# Reshaping a minibinder for a bacterial AAA domain-containing protein

Our target is an AAA domain-containing protein from bacteria.

Target sequence: MPPIILTGPPGAGKTTIARLIAPHLPRSVHLHTDDFWHYITAPIPPHLPEAHTQNTAVMNIIATTTHAYTNAGYQVICDGIIGPWFLPTFGPHPLHYIVLTPTEPTTLTRATTRKSPALTDPTPILSLHRQFASLGPLTHHALDTTTLTPAQTTTTILNALTTGTYLLTP

Starting binder: GYLVFILFTDKSGKEYLFMFGVPVKEGDTKDDILRRVHKRKRELAKKLRAKGVNIKDTKIIMYRVRN

The predicted pose of the binder on its target:
Amino acid sequence: MPPIILTGPPGAGKTTIARLIAPHLPRSVHLHTDDFWHYITAPIPPHLPEAHTQNTAVMNIIATTTHAYTNAGYQVICDGIIGPWFLPTFGPHPLHYIVLTPTEPTTLTRATTRKSPALTDPTPILSLHRQFASLGPLTHHALDTTTLTPAQTTTTILNALTTGTYLLTP
Amino acid sequence: GYLVFILFTDKSGKEYLFMFGVPVKEGDTKDDILRRVHKRKRELAKKLRAKGVNIKDTKIIMYRVRN
């Protein structure tokens, strides 16, 4: 069962939706990925540039944990701020990648103004708030929840899991 | 289409990650797609070298995506 990355910017409702979909899946694991930073006794605040090495290490641990549960036969839901730049960390394995688009005007405006962004900047883009500014070929992985209730969002995601709407395959 | 990541690593261990899409056209073989990916890789490598980057390693990671 490919793991589910349920992501989006802060305030997108990721944790709420993860909690709603988990009971409908057999042998599910809800991995609340923000908790992984909380285990660090003296963390560098994740939004600071100085946190890059820390955040990379934590994301590797999250991906390893995800694959461990998957290999043990669990359906994993990774709930967290996991921008497209972290997809190589989870690969090369099949996964569902779902970006909840919040109703916040700034994030929604950016999501609707890009159809096929090309990323040619040679420097890493690791800004927490900018991870979702350029979805590129992943534009159809954004689920606009503007007119959806949490229950409707849940049903939409559960249906999409069966049809592979958000599936990435290496 | 394909979601493509190209990861260059320089001599000091610094990483340069690029992400782009490659559309699949009717009649495309896997080789046609890889040819386009490798062409883009060479273009990006040339840009990095022009900025003084000494590329030591390159990785290509691809996912098939729905259109």

Every structure and outcome here reflects a computer prediction of the interface, not a laboratory measurement.

## 1. E15S+Y16H+F18E+M62T

Predicted binding with E15S+Y16H+F18E+M62T holds about level. The binder's Y16 and F18 rest on target P122, and their replacements let go, while positions 15 and 62 make little contact either way. Elsewhere, binder Y63 gains a hydrogen bond to target G91, and binder R66 loses one to target H140. Those rings seem dispensable, though the changes could offset one another. We keep the starting design as our parent, the best so far.

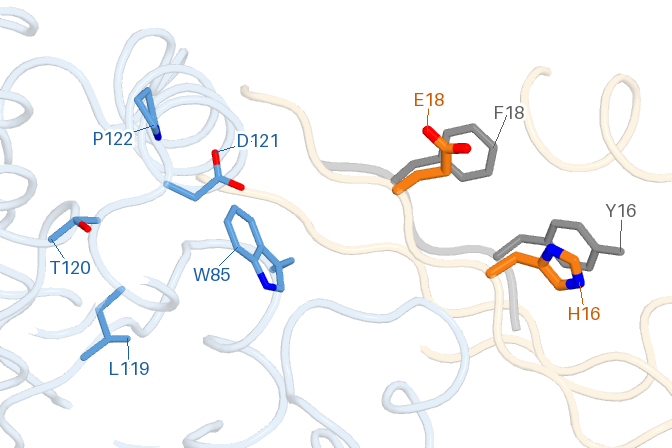
F18E and Y16H near target W85 and P122, with old side chains gray, new ones orange and target residues blue. In every panel, a dashed line is a polar contact in that particular model; the text counts only contacts that most of the models share.

## 2. V65Q

V65Q, in the binder's third strand, plainly favors binding in the model. Valine only grazes the target. Glutamine reaches farther, hydrogen-bonding to the target's H141 and P137 backbone and packing against its H140 and L168. Binder L3 and M19 gain packing too, although R66 loses its bond to target H140. An amide probably suits this spot because it offers polar partners what valine cannot. This mutant becomes the parent.

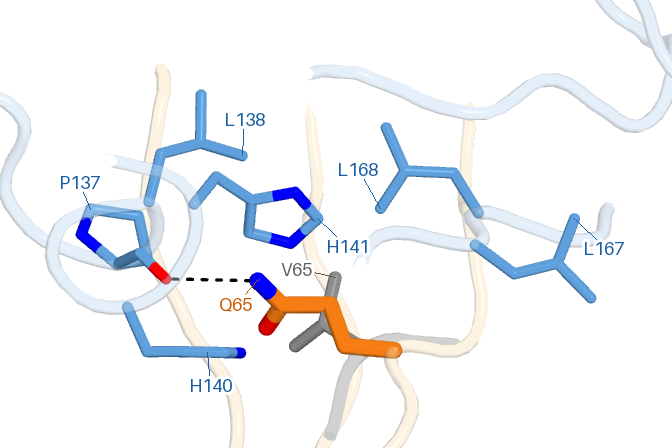
V65Q beside target P137, H140, H141 and L168.

## 3. F20Y

Between the parent and F20Y, the prediction has no clear preference. Either ring, on the binder's second strand, just brushes target P137, and the added hydroxyl finds no partner on the target. The parent stays.

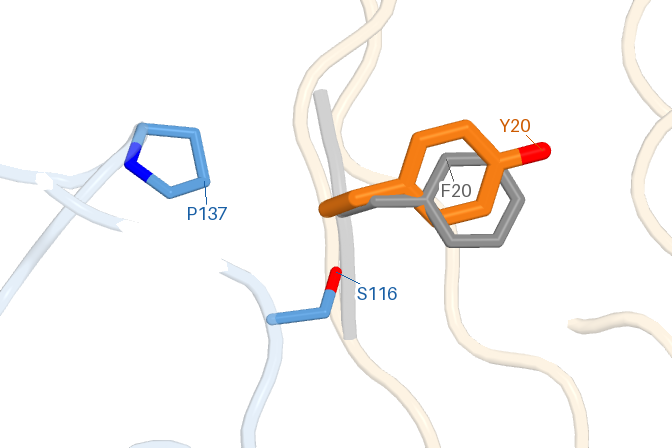
F20Y near target S116 and P137, with the old binder laid onto the new pose.

## 4. F5D

Predicted binding with F5D worsens sharply, and the model can no longer place the binder with confidence. F5, on the binder's first strand, lies against target P84, L87 and P88. Aspartate presumably removes that cover and brings a charge to a greasy patch. We keep phenylalanine.

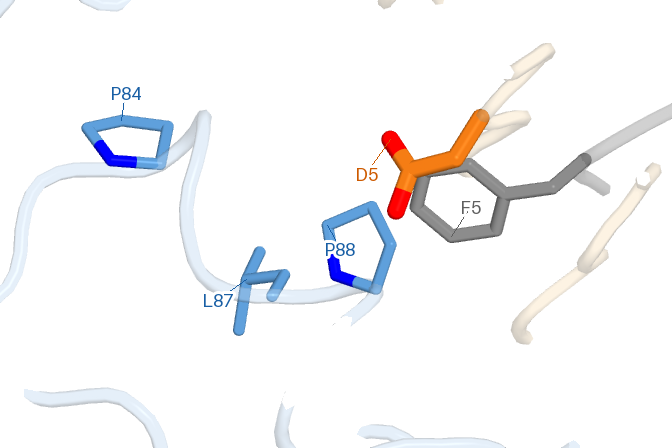
F5D at target P84, L87 and P88.

## 5. I61V

I61V, in the binder's third strand, is computed to be about neutral. Valine is one carbon shorter but still reaches target P88, which seems to be enough. Binder Y63 loses touch with target P170 at no evident cost. The parent is unchanged.

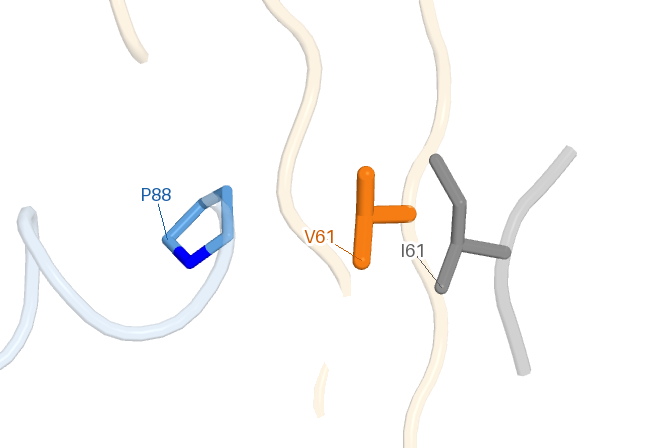
I61V against target P88.

## 6. M19I

Set M19I beside the parent, and the parent is the better predicted binder. From the second strand, methionine spans target P84 and P137, whereas isoleucine reaches only P84. Both are hydrophobic, so the likely difference is methionine's long, flexible shape. M19 stays.

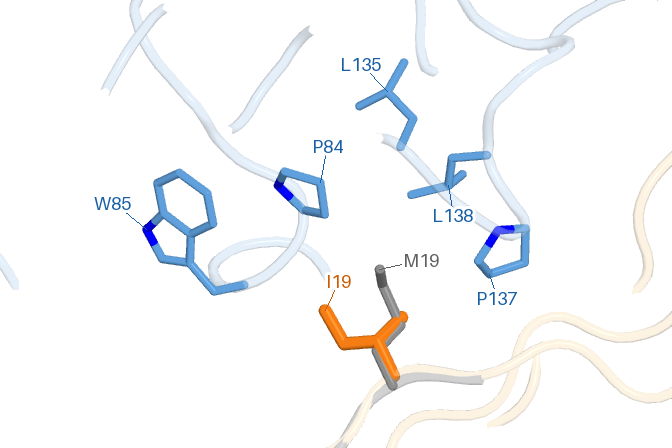
M19I among target P84, W85 and P137.

## 7. Y63W

Predicted binding with Y63W improves. Tyrosine, on the third strand, hydrogen-bonds to the backbone of target L87 and G91 and packs against L168, T169 and P170. Tryptophan keeps that packing, now lies against L87 and G91, and bonds to the target's H93 backbone instead. Its broader ring probably fills the site better while still offering a hydrogen-bond donor. We carry W63 forward.

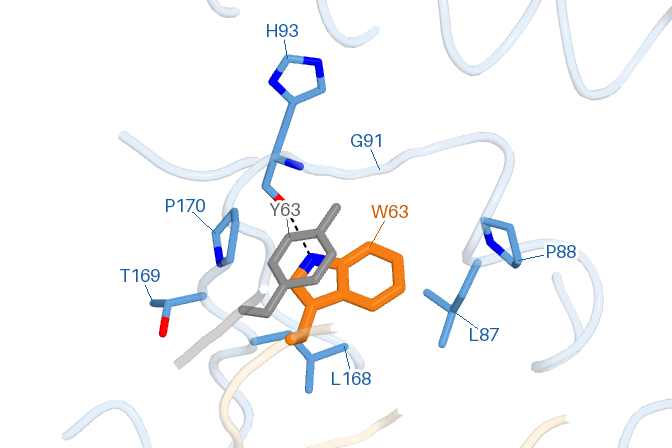
Y63W among target L87, G91, H93, L168 and P170.

## 8. Q65V

The reversal Q65V strongly disfavors predicted binding. The hydrogen bonds to target P137 and H141 disappear, and valine hardly reaches the surface. Notice the neighbors, too: binder L3 loses target L168, and binder M19 loses target P137. Glutamine appears to seat this whole part of the binder, and it stays.

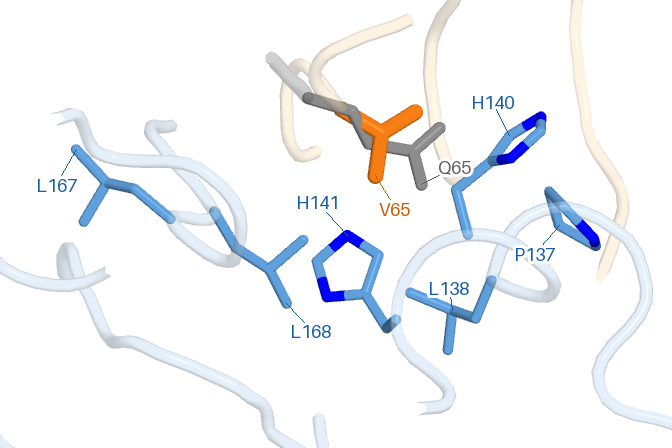
Q65V beside target P137, H141 and L168.

## 9. E15L+L17F+F20D+W63L

Against E15L+L17F+F20D+W63L, the parent is predicted to bind far better. There are new contacts: binder L15 meets target I125, and binder F17 trades target P88 for P84 and forms a backbone hydrogen bond with T123. Position 20 remains peripheral. But binder L63 gives up target L87, G91 and the bond to H93, and binder F5 slips off target P84. Losing tryptophan is a likely contributor, though this mutant cannot apportion the blame. We keep none of these swaps.

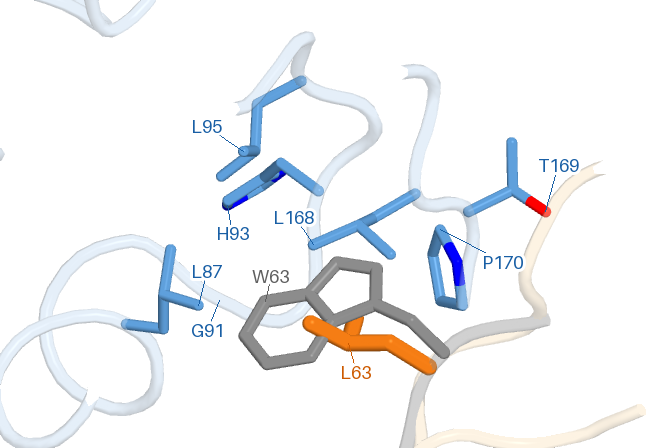
W63L among target L87, G91, H93 and L168.

## 10. S12D+M19E+R64K+R66K

Predicted binding with S12D+M19E+R64K+R66K worsens. Binder position 12 stays clear of the target, and the lysines preserve what the arginines do: 64 pairs backbone to backbone with target T169, and 66 bonds to the target's T163 backbone and packs on G164 and T165. The visible loss is at 19, where glutamate keeps target P137 but drops P84 and W85. Shrinking that hydrophobic bridge may be the cost, as with isoleucine, though the swap is not isolated. The parent stands.

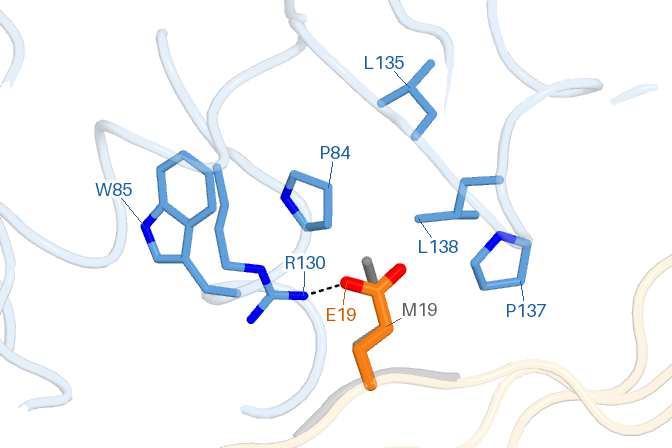
M19E near target P84, W85 and P137.

## 11. Y16F+M19Q+W63E+R66W

Together, Y16F+M19Q+W63E+R66W heavily disfavor binding in the prediction, leaving no trustworthy pose to inspect. In the parent, Y16 has no stable contact by now, but M19, W63 and R66 all engage the target. Polar replacements at 19 and 63 plausibly strip away hydrophobic packing, although we cannot single out a cause. The mutant is dropped.

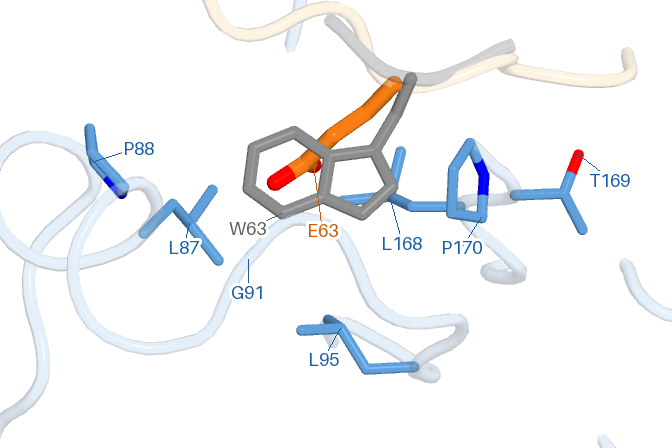
W63E near target L87, G91 and L168, with the mutant laid onto the earlier design's pose.

## 12. L3A+F18I+F20R+L44M

Of the parent and L3A+F18I+F20R+L44M, the model prefers the parent. Binder L3, on the first strand, touches target P137, L138 and L168, while alanine reaches only P137. Binder position 18 loses target P122, and 20 and 44 contribute little contact before or after. Other contacts reshuffle, including a new hydrogen bond from binder E15 to target H52. A gap left at position 3 is a reasonable suspect, but it is not tested alone. We keep the parent.

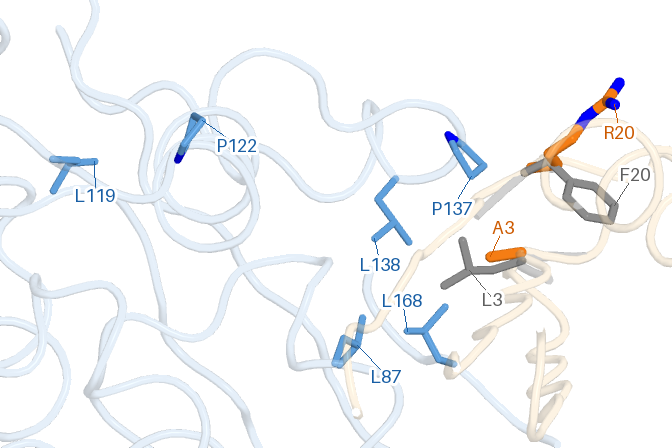
L3A and F20R near target P122, P137, L138 and L168.

## 13. Y2W+L34M+R36K+K47E

Predicted binding with Y2W+L34M+R36K+K47E improves. Tyrosine at binder position 2 has no lasting contact, whereas tryptophan packs against target P170, and proline is a good partner for an aromatic face. Binder W63 also picks up target L95. The other swaps sit in the binder's helix, off the interface. W2 offers the simplest explanation, but the credit belongs to the group, which passes into the new parent.

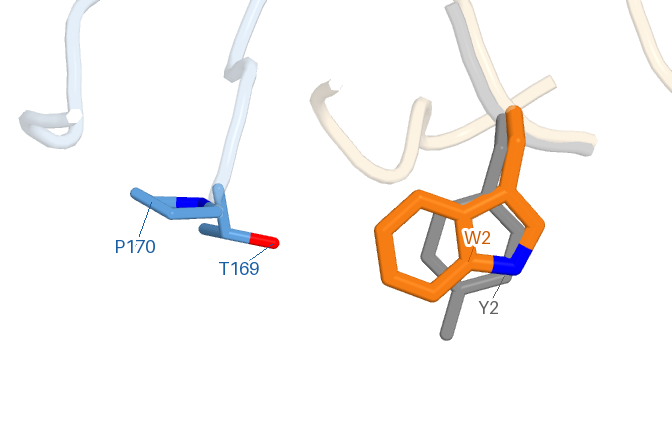
Y2W beside target T169 and P170.

## 14. W63L

W63L, now on its own, disfavors predicted binding. Leucine retains target L168 and P170 but loses L87, G91, L95, T169 and the hydrogen bond to H93. Binder Q65 also loses its bond to target H141. Hydrophobicity alone seems insufficient here, where a broad ring can reach across the site and donate a hydrogen bond. W63 stays.

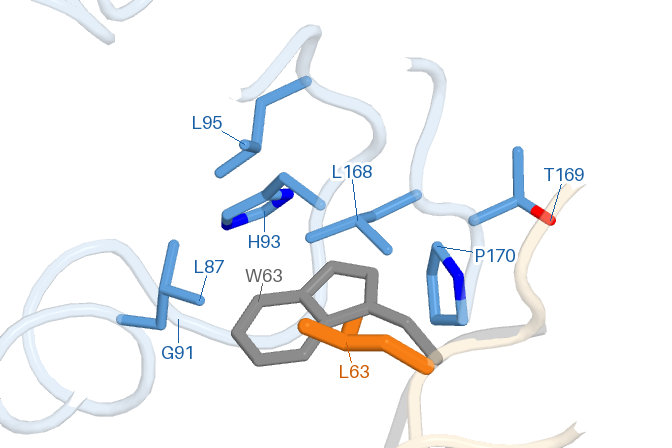
W63L among target L87, H93, L95, L168 and P170.

## 15. L44I

Comparing L44I with the parent, neither comes out clearly ahead in predicted binding. This helix position has no persistent target contact with either side chain. The pose does shift, for reasons the contacts don't reveal. We keep leucine.

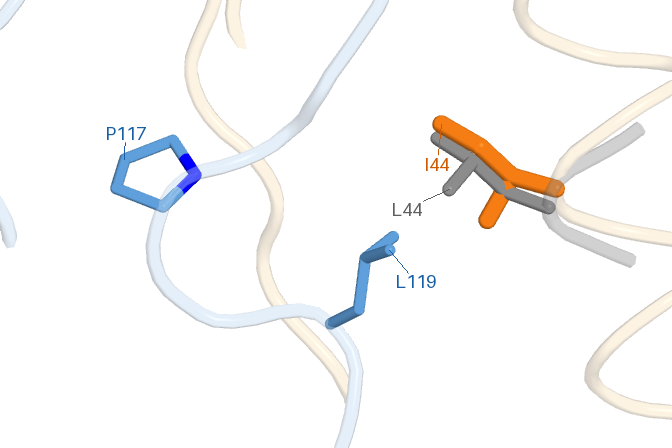
L44I with target P117 and L119.

## 16. L3Y

Predicted binding with L3Y falls steeply. Tyrosine keeps target P137 and L138 and adds L87, but loses L168, while binder M19 comes off target P137. A new backbone bond between binder R66 and target L167 does not rescue it. The ring may be too bulky to sit as leucine does. Together with the alanine mutant, this suggests a site that wants a medium-sized side chain, so L3 stays.

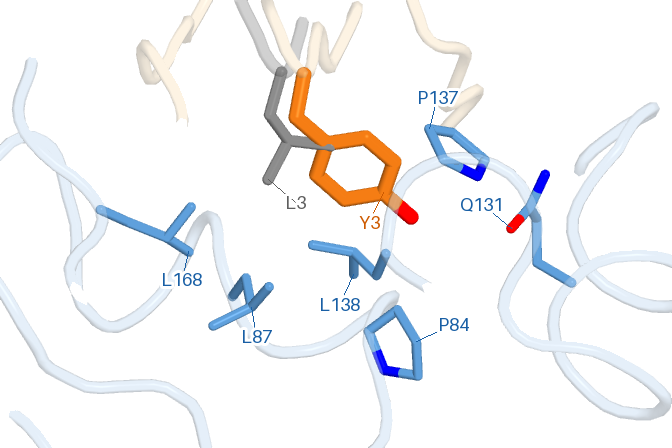
L3Y among target L87, P137, L138 and L168.

## 17. Q65V

In the current parent, Q65V again strongly disfavors predicted binding. Valine packs against target L168 but cannot form the bonds to P137 and H141. Binder L3 and M19 lose the same contacts as before, and binder W63 loses target L95. Even with W2 present, the interface appears to depend on glutamine, which we retain.

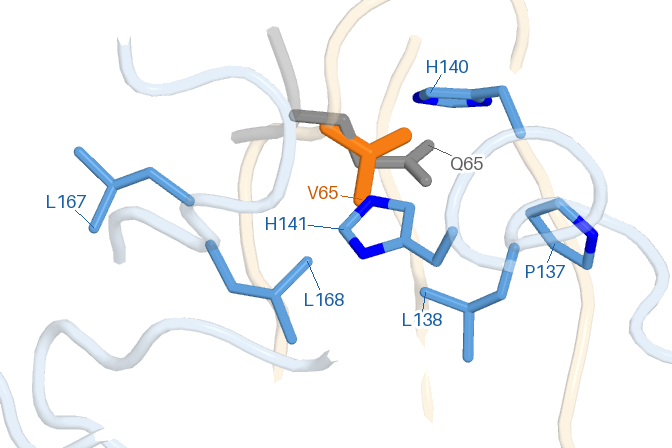
Q65V near target P137, H140, H141 and L168.

## 18. F5L

Given F5L and the parent, the prediction favors the parent. Leucine holds on to target P88 but misses P84 and L87. It does less damage than aspartate, which suggests that this patch wants both a nonpolar side chain and the breadth of a ring. F5 remains.

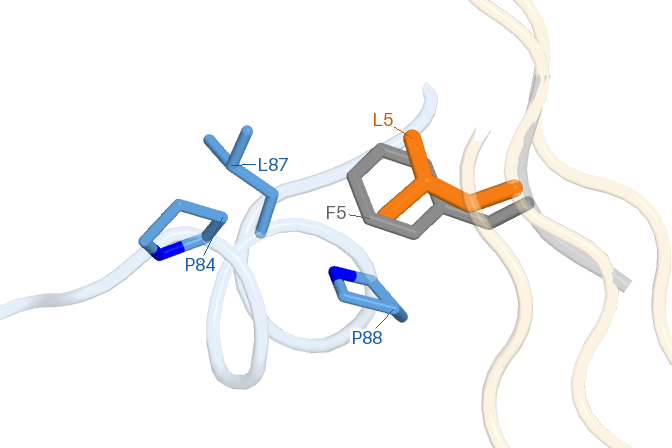
F5L against target P84, L87 and P88.

## 19. E15V

Predicted binding with E15V is essentially unchanged. Neither side chain at this second-strand position keeps contact with the target, and a new touch between binder L7 and target P88 brings no clear benefit. The parent stays.

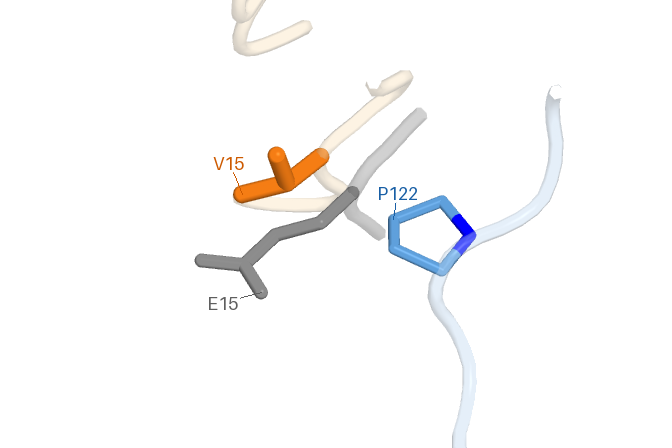
E15V with target P122.

## What the target wants

The best design is mutant 13, carrying Y2W+L34M+R36K+K47E+Y63W+V65Q. It is predicted to bind far better than the starting design, with a confidently modelled interface.

Final binder: GWLVFILFTDKSGKEYLFMFGVPVKEGDTKDDIMRKVHKRKRELAKELRAKGVNIKDTKIIMWRQRN

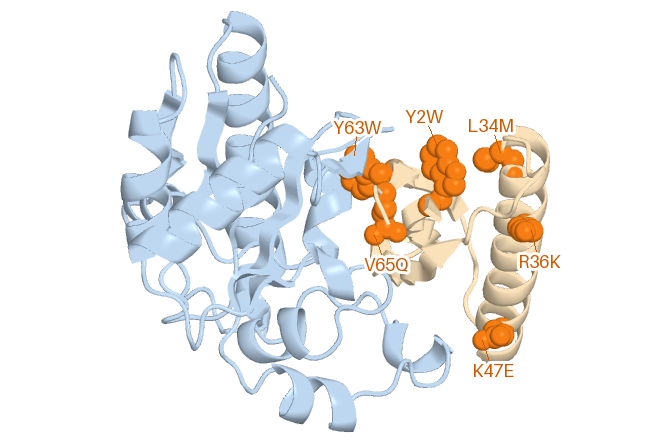
The whole final complex, with the target pale blue, the binder pale orange and side chains that differ from the start as orange spheres.

So what do the predictions favor? They favor a largely hydrophobic sheet laid over the target's prolines and leucines, secured by well-placed hydrogen bonds. On the binder's third strand, position 63 wants a broad aromatic donor, with tryptophan the best tried, spanning target L87, L95 and P170 and bonding to the H93 backbone. Position 65 wants glutamine's reach and amide for target P137 and H141. Beside them, binder R64 pairs with the target's T169 backbone, and R66 bonds to that of T163.

The rest is mostly fit. The model favors phenylalanine at binder position 5 over target P84, L87 and P88, leucine at 3 against P137, L138 and L168, and methionine at 19 bridging P84, W85 and P137. Binder L17 and I61 help cover target P88, with valine tolerated at 61. W2 on target P170 may help, though it was never tested alone. Binder positions 15, 20 and 44 accept the single swaps tried.

What the predictions argue against is charge on the hydrophobic patches, smaller side chains at 5 and 63, a shorter, branched one at 19 or 65, and a bulky ring at 3.